The starting design was a 79-residue minibinder directed at a CppA N-terminal domain-containing protein from Bacilli, and it had no reliably predicted position on that target. Every structure and binding outcome described here was computed, not measured.

Target sequence: MCIRDSITAFQPVYRVLNREENLDFYREVLGFKVLVEEGAMVWLGGHEAKKDRFQLEESPGFRPVEGLKKHGQTVIKANSSEIEQLIVRNLDKISKVYKGKNGFAFSALSPEAELFLVTSDLLTDLSSLTEID

Starting design: SLYIDPFENLFANPNVRFQLKAKGRVVSLSPSEISEKAAKKYMKEMMKRVEEIENAETEKELDERFEKFRKLIDEIKSQ

Predicted starting complex, target first:
């Protein structure tokens, strides 16, 4: 086993009230892949494989903090064609659509009201996104 | 890719905990386990040591760096 294969980056673990509802969101709306499910935990893989890994932990007593977050939104990178496919597929499930330098972007809220932005633009170009429709 | 600063931005999110796994060993930290004062004090050091673990090239380097990080997290939780 290579040393690199045994190391998982310091990953965020999102607490969720309902695993299946959140899996539907993360897979269908954001386009992530489920890598492993074990007990209350689900490991997800992202569009750029290497560092787009995070976990969901089902915690029925969990109370999401709304309105008090200083964290604005989680930014996810995907290529322009993937974003267009996700937008068309999920029009009734996404919040806003944007036009950016490198194509469309969209925002969506998870069942726990975590705000995500999916974009093909560089982080330094996000101020240039303009809402459409 | 996830573009946000993993500690600076996500540590302000009380709905998230952080977990590092290496060779079956796990270290985790959540906002409820650490004061805001301690988080600010140790943020830069935590990020540096995570980078060192991610860049380990040998099992010995990994073991040493992981243990160093685990001790740091234990110290932070005790404050």
């Amino acid at each position: 086993m290579c040393i690199r294969d045994s190391i998982t980056a310091f990953q965020p673990v999102y607490r969720v009230l309902n695993r299946e509802e959140n899996l539907d969101f993360y897979r269908e709306v954001l386009g992530f892949k489920v890598l492993v499910e074990e007990g209350a935990m689900v490991w997800l893989g992202g569009h750029e494989a290497k560092k787009d890994r995070f976990q969901l932990e089902e915690s029925p007593g969990f109370r999401p903090v709304e309105g008090l977050k200083k964290h604005g939104q989680t930014v996810i990178k995907a290529n322009s064609s993937e974003i267009e496919q996700l937008i068309v597929r999920n029009l009734d499930k996404i919040s806003k659509v944007y036009k950016g330098k490198n194509g469309f972007a969209f925002s969506a809220l998870s069942p726990e009201a975590e705000l995500f932005l999916v974009t093909s633009d560089l982080l330094t170009d996000l101020s240039s996104l303009t809402e459409i429709d | 890719s996830l573009y946000i600063d993993p500690f600076e931005n996500l540590f302000a999110n009380p709905n998230v905990r952080f977990q590092l796994k290496a060779k079956g060993r796990v270290v985790s930290l959540s906002p409820s386990e650490i004061s805001e004062k301690a988080a600010k004090k140790y943020m830069k050091e935590m990020m540096k040591r995570v980078e060192e673990i991610e860049n380990a090239e040998t099992e010995k380097e990994l073991d040493e760096r992981f243990e160093k990080f685990r001790k740091l997290i234990d110290e932070i939780k005790s404050q």

Each mutant was built on, and compared with, the best design so far, called the template.

## Mutant V27I/M43A

V27 lay in the binder's second strand and M43 in its first helix, and neither had assignable contacts. Predicted affinity was higher than for the starting design, and the mutant became the template. I27 only grazed target F10 and A43 made no steady contact, so any benefit may have come indirectly, through the binder's fold.

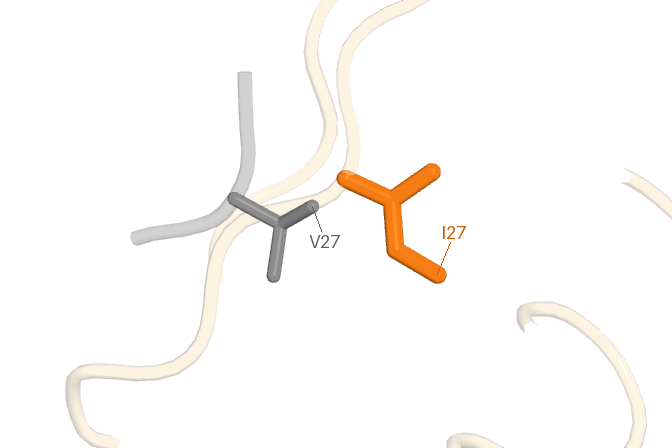
Close-up of V27I, with no target residue near enough to draw; close-ups show old side chains gray, new ones orange and target residues blue. Dashes in these pictures mark polar contacts in a single prediction; a bond that most other predictions lack is treated as absent in the text.

## Mutant L2P/N13G/S30D

Among these loop residues, L2 packed against target F32 and G46, N13 hydrogen-bonded to target E114, and S30 had no steady contact. Computationally, the mutant bound far more favorably, and all three changes were kept. P2 rested on target G31 and F32, G13 brushed target H71, G72 and E114, and D30 stayed clear. Binder I4, L10 and F11 gained packing, while K23 and E54 lost contacts. Proline's rigidity and glycine's freedom may have helped the loop settle, but no change was isolated.

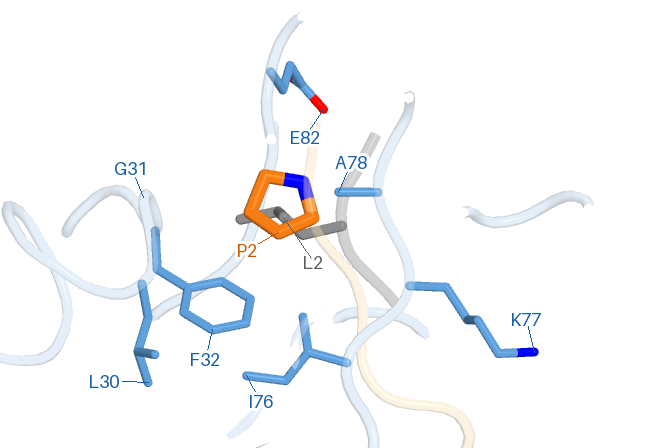
L2P beside target G31, F32 and I76.

## Mutant S1L/Y3D/N9F

In the binder's N-terminal loop, S1 contacted target G46 and E82, Y3 packed on target D52 and K77 and paired with the K77 backbone, and N9 lay on target T74 and V75, hydrogen-bonding to the latter's backbone. The changes were predicted to be strongly detrimental. No dependable pose remained, possibly because phenylalanine could not supply N9's hydrogen bond or aspartate could not replace the ring's packing.

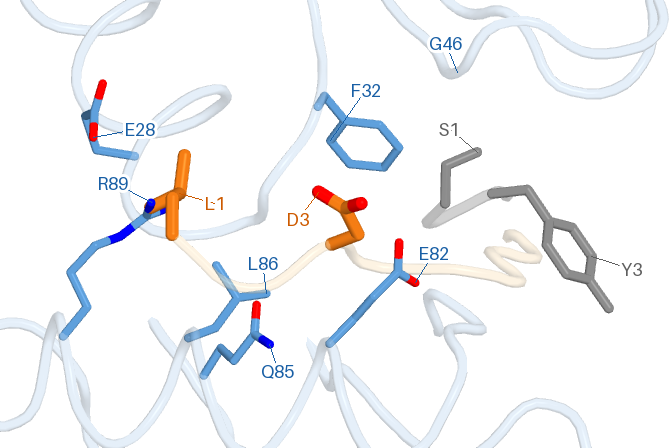
Y3D and S1L, laid onto the template's pose, near target F32, G46 and E82.

## Mutant P14L/N15P/F18L

Loop residue P14 packed on target V65, G67 and H71. N15 touched target F62 and P64 and hydrogen-bonded to target R15, V65 and E114, while F18, in the first strand, lay on target F10 and P12. Predicted affinity fell sharply. The binder could no longer be placed with confidence. Proline lacks both a backbone NH and asparagine's amide, making N15P a plausible but unproven cause.

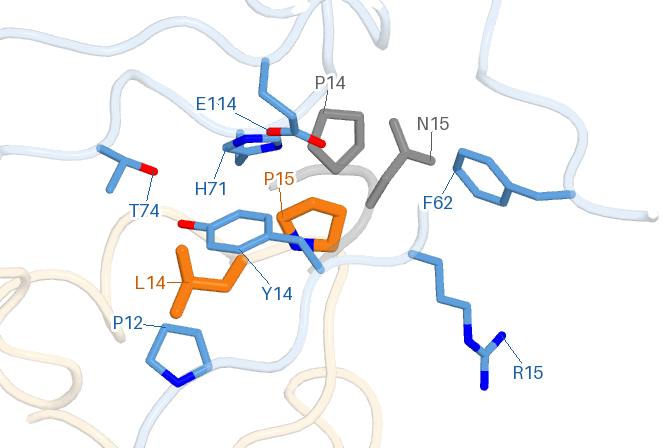
N15P and P14L near target R15, F62, H71 and E114.

## Mutant P6E/F11I/R17E

In the loop, P6 packed on target F10, and F11 packed on target K70 and H71 and paired with the target G72 backbone. Strand residue R17 paired with target V13 and formed a salt bridge to target E57. Relative to the template, modelled affinity was greatly lowered. The pose became uncertain. E17 may have been repelled by target E57, though either accompanying change could have contributed.

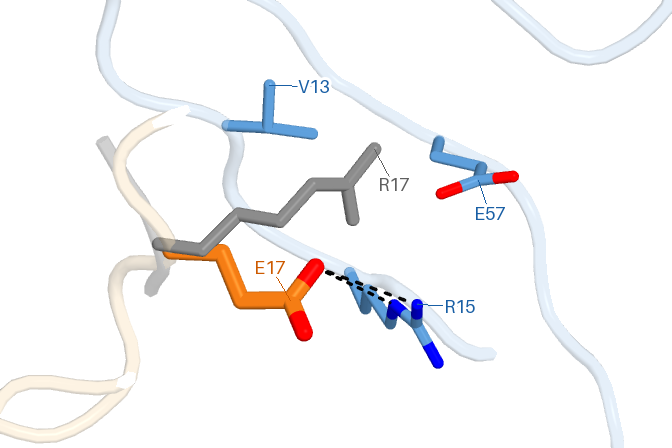
R17E with target V13, R15 and E57.

## Mutant R17W

This change replaced the arginine that bridged to target E57 with a large neutral ring. The mutant was predicted to be a roughly equivalent binder, and the template stood. W17 kept the backbone bond and packing with target V13, packed on target R15 and hydrogen-bonded to target E57. These contacts apparently compensated for the salt bridge.

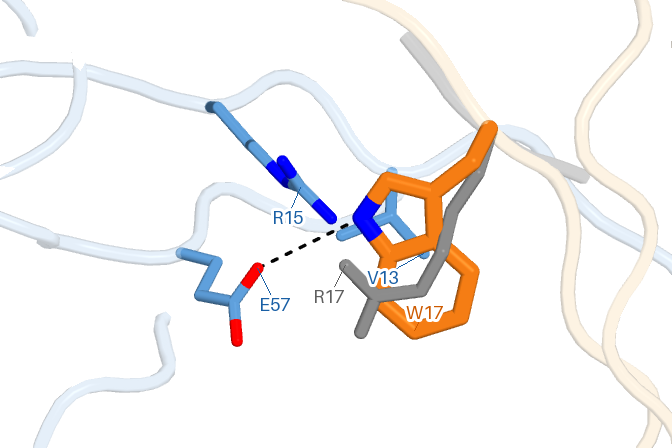
R17W with target V13, R15 and E57.

## Mutant K23F

K23, in a binder loop, only skimmed target S6. Predicted affinity was similar to the template's, and the change was not adopted. F23 packed on target M1, I3 and S6, suggesting that extra contact at the target's N-terminus was worth little.

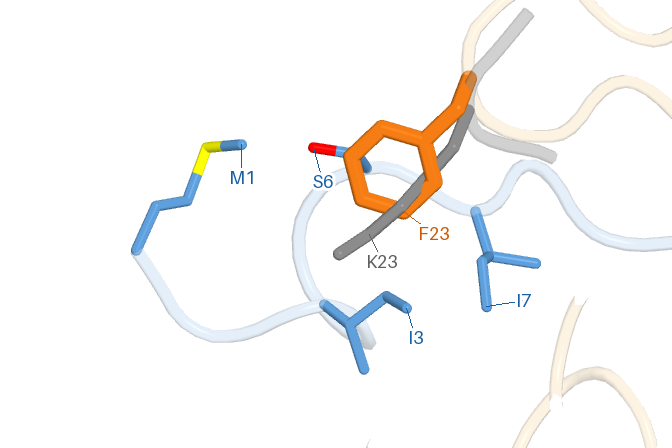
K23F near target M1, I3, S6 and I7.

## Mutant A12Y/R17W

Loop residue A12 packed on target T74, and R17 engaged target V13 and E57. Computationally, the mutant bound far less favorably. Y12 reached target P12 and Y14 as well as T74, but W17 made no bond to target E57, and binder N15 lost its backbone bond to target E114. Since R17W alone was neutral, the tyrosine was the likely cause, perhaps by crowding the loop.

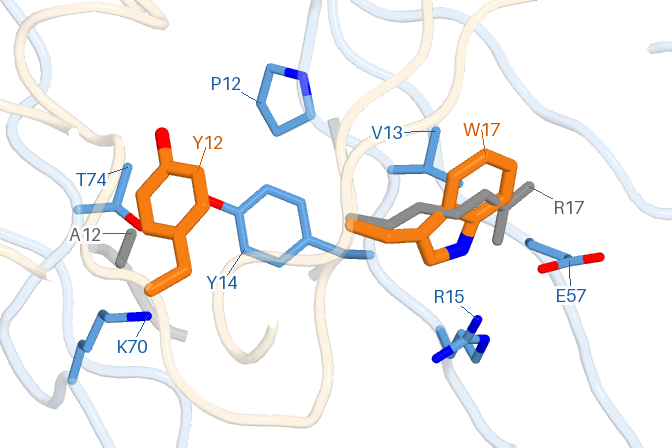
R17W and A12Y near target P12, Y14, E57 and T74.

## Mutant F11L

F11 lay against target K70 and H71 and made a backbone bond to target G72. The change was predicted to be beneficial, and this mutant became the template. L11 lost the packing but kept the bond, and binder G13 gained its own backbone bond to target G72. The smaller side chain may have let the loop sit better, although the contacts did not fully explain the gain.

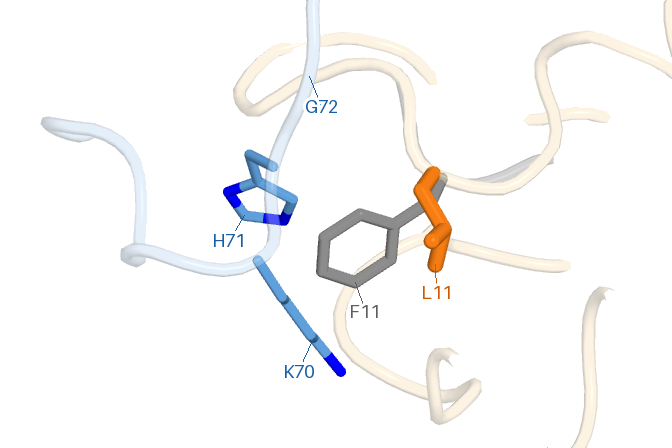
F11L with target K70, H71 and G72.

## Mutant N15L/V16F

N15 hydrogen-bonded to target R15, V65 and E114, and strand residue V16 packed on target P12, V13 and Y14. Predicted affinity dropped steeply. L15 retained its backbone bond to target R15 and packed well, but lost the bonds to target V65 and E114. F16 lost target V13, and binder L11 and G13 both released target G72. Hydrophobic packing seemingly could not replace the polar network, though the bulk of F16 may also have mattered.

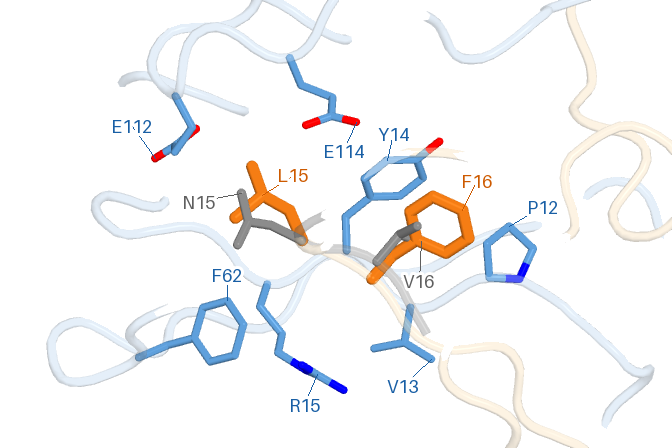
N15L and V16F near target Y14, R15, F62 and E114.

## Mutant F18E

The ring of binder F18 packed on target F10 and P12. With glutamate there, modelled affinity was lowered drastically. No reliable pose was found, probably because a charge had replaced an aromatic ring against a nonpolar surface.

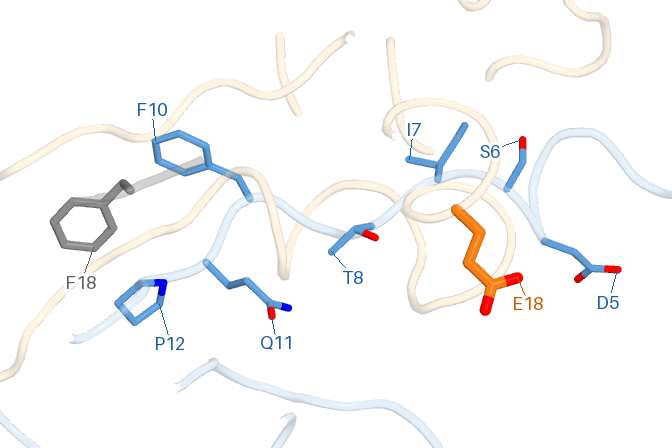
F18E, laid onto the template's pose, near target F10, Q11 and P12.

## Mutant L20P/K21M

In the first strand, L20 packed on target F10 and K21 made a backbone bond to target T8. The changes were predicted to make a much poorer binder. Its placement became uncertain. Proline commonly disrupts strands and was the likelier cause, but it was not tested alone.

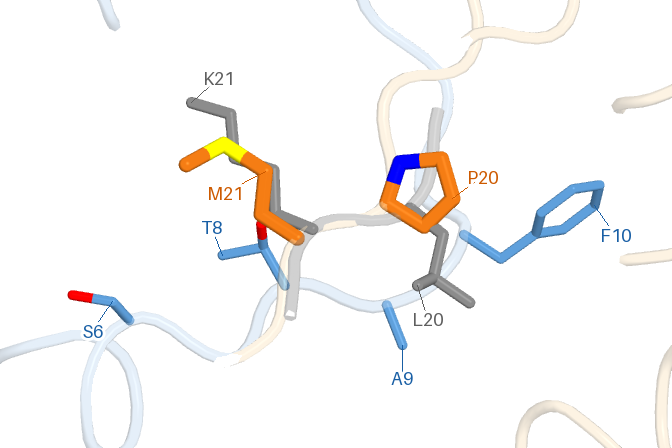
K21M and L20P near target T8, A9 and F10.

## Mutant F18Y

This change added a hydroxyl to the ring lying on target F10 and P12. Predicted affinity was lower than the template's. Y18 kept both contacts and added target Q11. As with glutamate, though less severely, the site appeared to penalize a polar group.

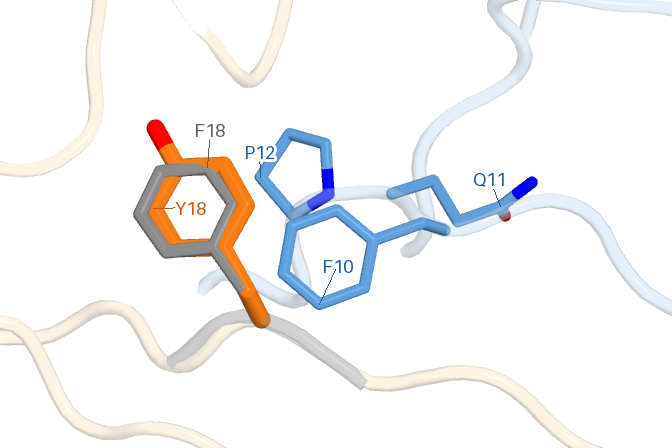
F18Y with target F10, Q11 and P12.

## Mutant L11Y

Binder L11 contributed only a backbone bond to target G72. Computationally, the mutant bound comparably to the template, which was retained. Y11 packed on target K70 and H71 and hydrogen-bonded to the K70 backbone, while both it and binder G13 lost their bonds to target G72. The exchange appeared even, so a ring here was not inherently unfavorable.

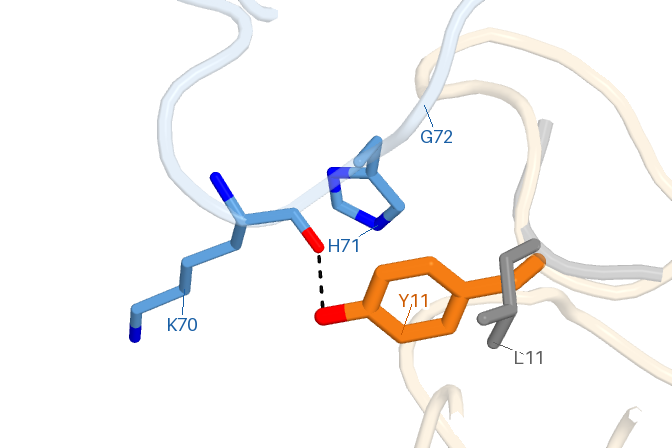
L11Y with target K70, H71 and G72.

## Mutant P6R/K23F

In the binder's loops, P6 packed on target F10 and K23 scarcely reached target S6. The pair was predicted to be highly detrimental. No dependable pose remained. K23F had been neutral on the previous template, which pointed to P6R. Like the earlier P6E, it replaced a rigid, nonpolar residue with a flexible, charged one.

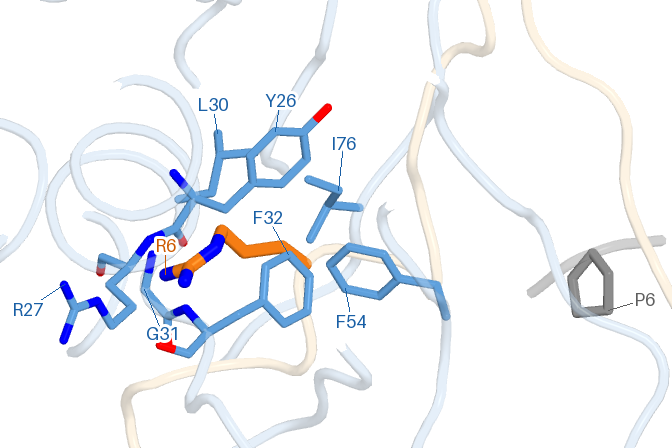
P6R, laid onto the template's pose, near target F32, F54 and I76.

## Mutant I4V/L11K/R17G

Loop residue I4 packed among target F32, F54, T74 and I76, L11 bonded to target G72, and R17 engaged target V13 and E57 while lying near the like-charged target R15. Predicted affinity went far down. V4 touched only target F54, K11 merely brushed target H71 and G72, and G17 kept just its backbone bond. Any of these losses could have contributed.

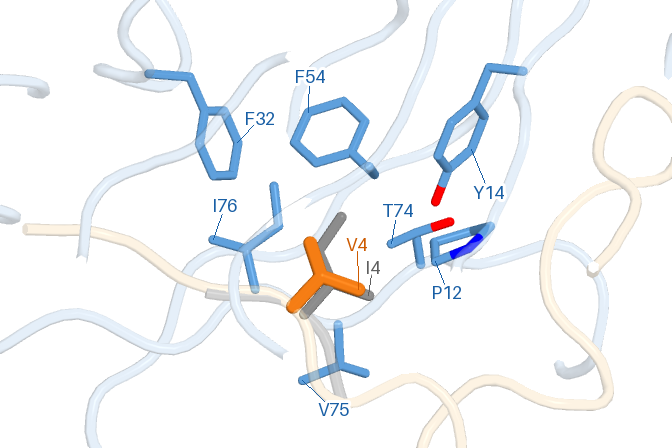
I4V among target F32, F54, T74 and I76.

## The resulting design

The best design carried L2P/F11L/N13G/V27I/S30D/M43A. It was predicted to bind far better than the starting design, with a confidently modelled interface.

Final design: SPYIDPFENLLAGPNVRFQLKAKGRVISLDPSEISEKAAKKYAKEMMKRVEEIENAETEKELDERFEKFRKLIDEIKSQ

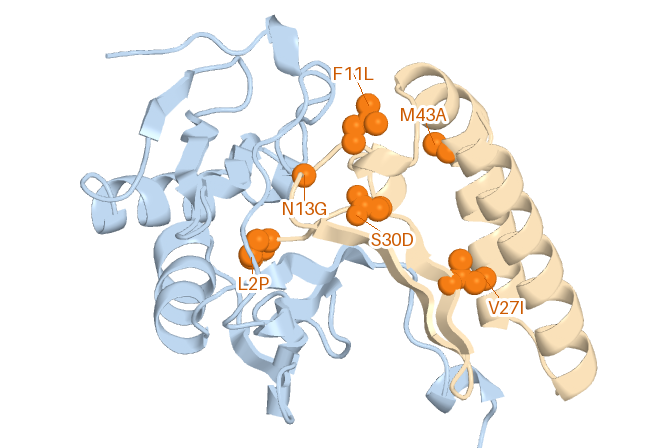
The final complex, with the target pale blue, the binder pale orange and side chains that differ from the start as orange spheres.

The predictions favored a binder that paired its backbone with the target along two stretches: binder residues 15–21 against target R15, V13, Q11 and T8, and the N-terminal loop against target K77 and G72. Target F10 was the hydrophobic center, surrounded by binder P6, F7, F18, L20, M46, V50 and F69.

Position 18 favored phenylalanine over tyrosine and especially glutamate, and position 12 appeared to need a small residue. Evidence from combined changes supported proline at 6, isoleucine at 4 against target F32, F54 and I76, and asparagines at 9 and 15 for hydrogen bonding. Position 11 accepted leucine or tyrosine, position 17 arginine or tryptophan, and position 23 lysine or phenylalanine.

The predictions argued against polar groups at 18, bulk at 12 and a charge at 6 and, less certainly, against an acid facing target E57 or proline within the paired strand. Added packing did not reliably help, whereas the better designs preserved the hydrogen bonds and the nonpolar cover over target F10.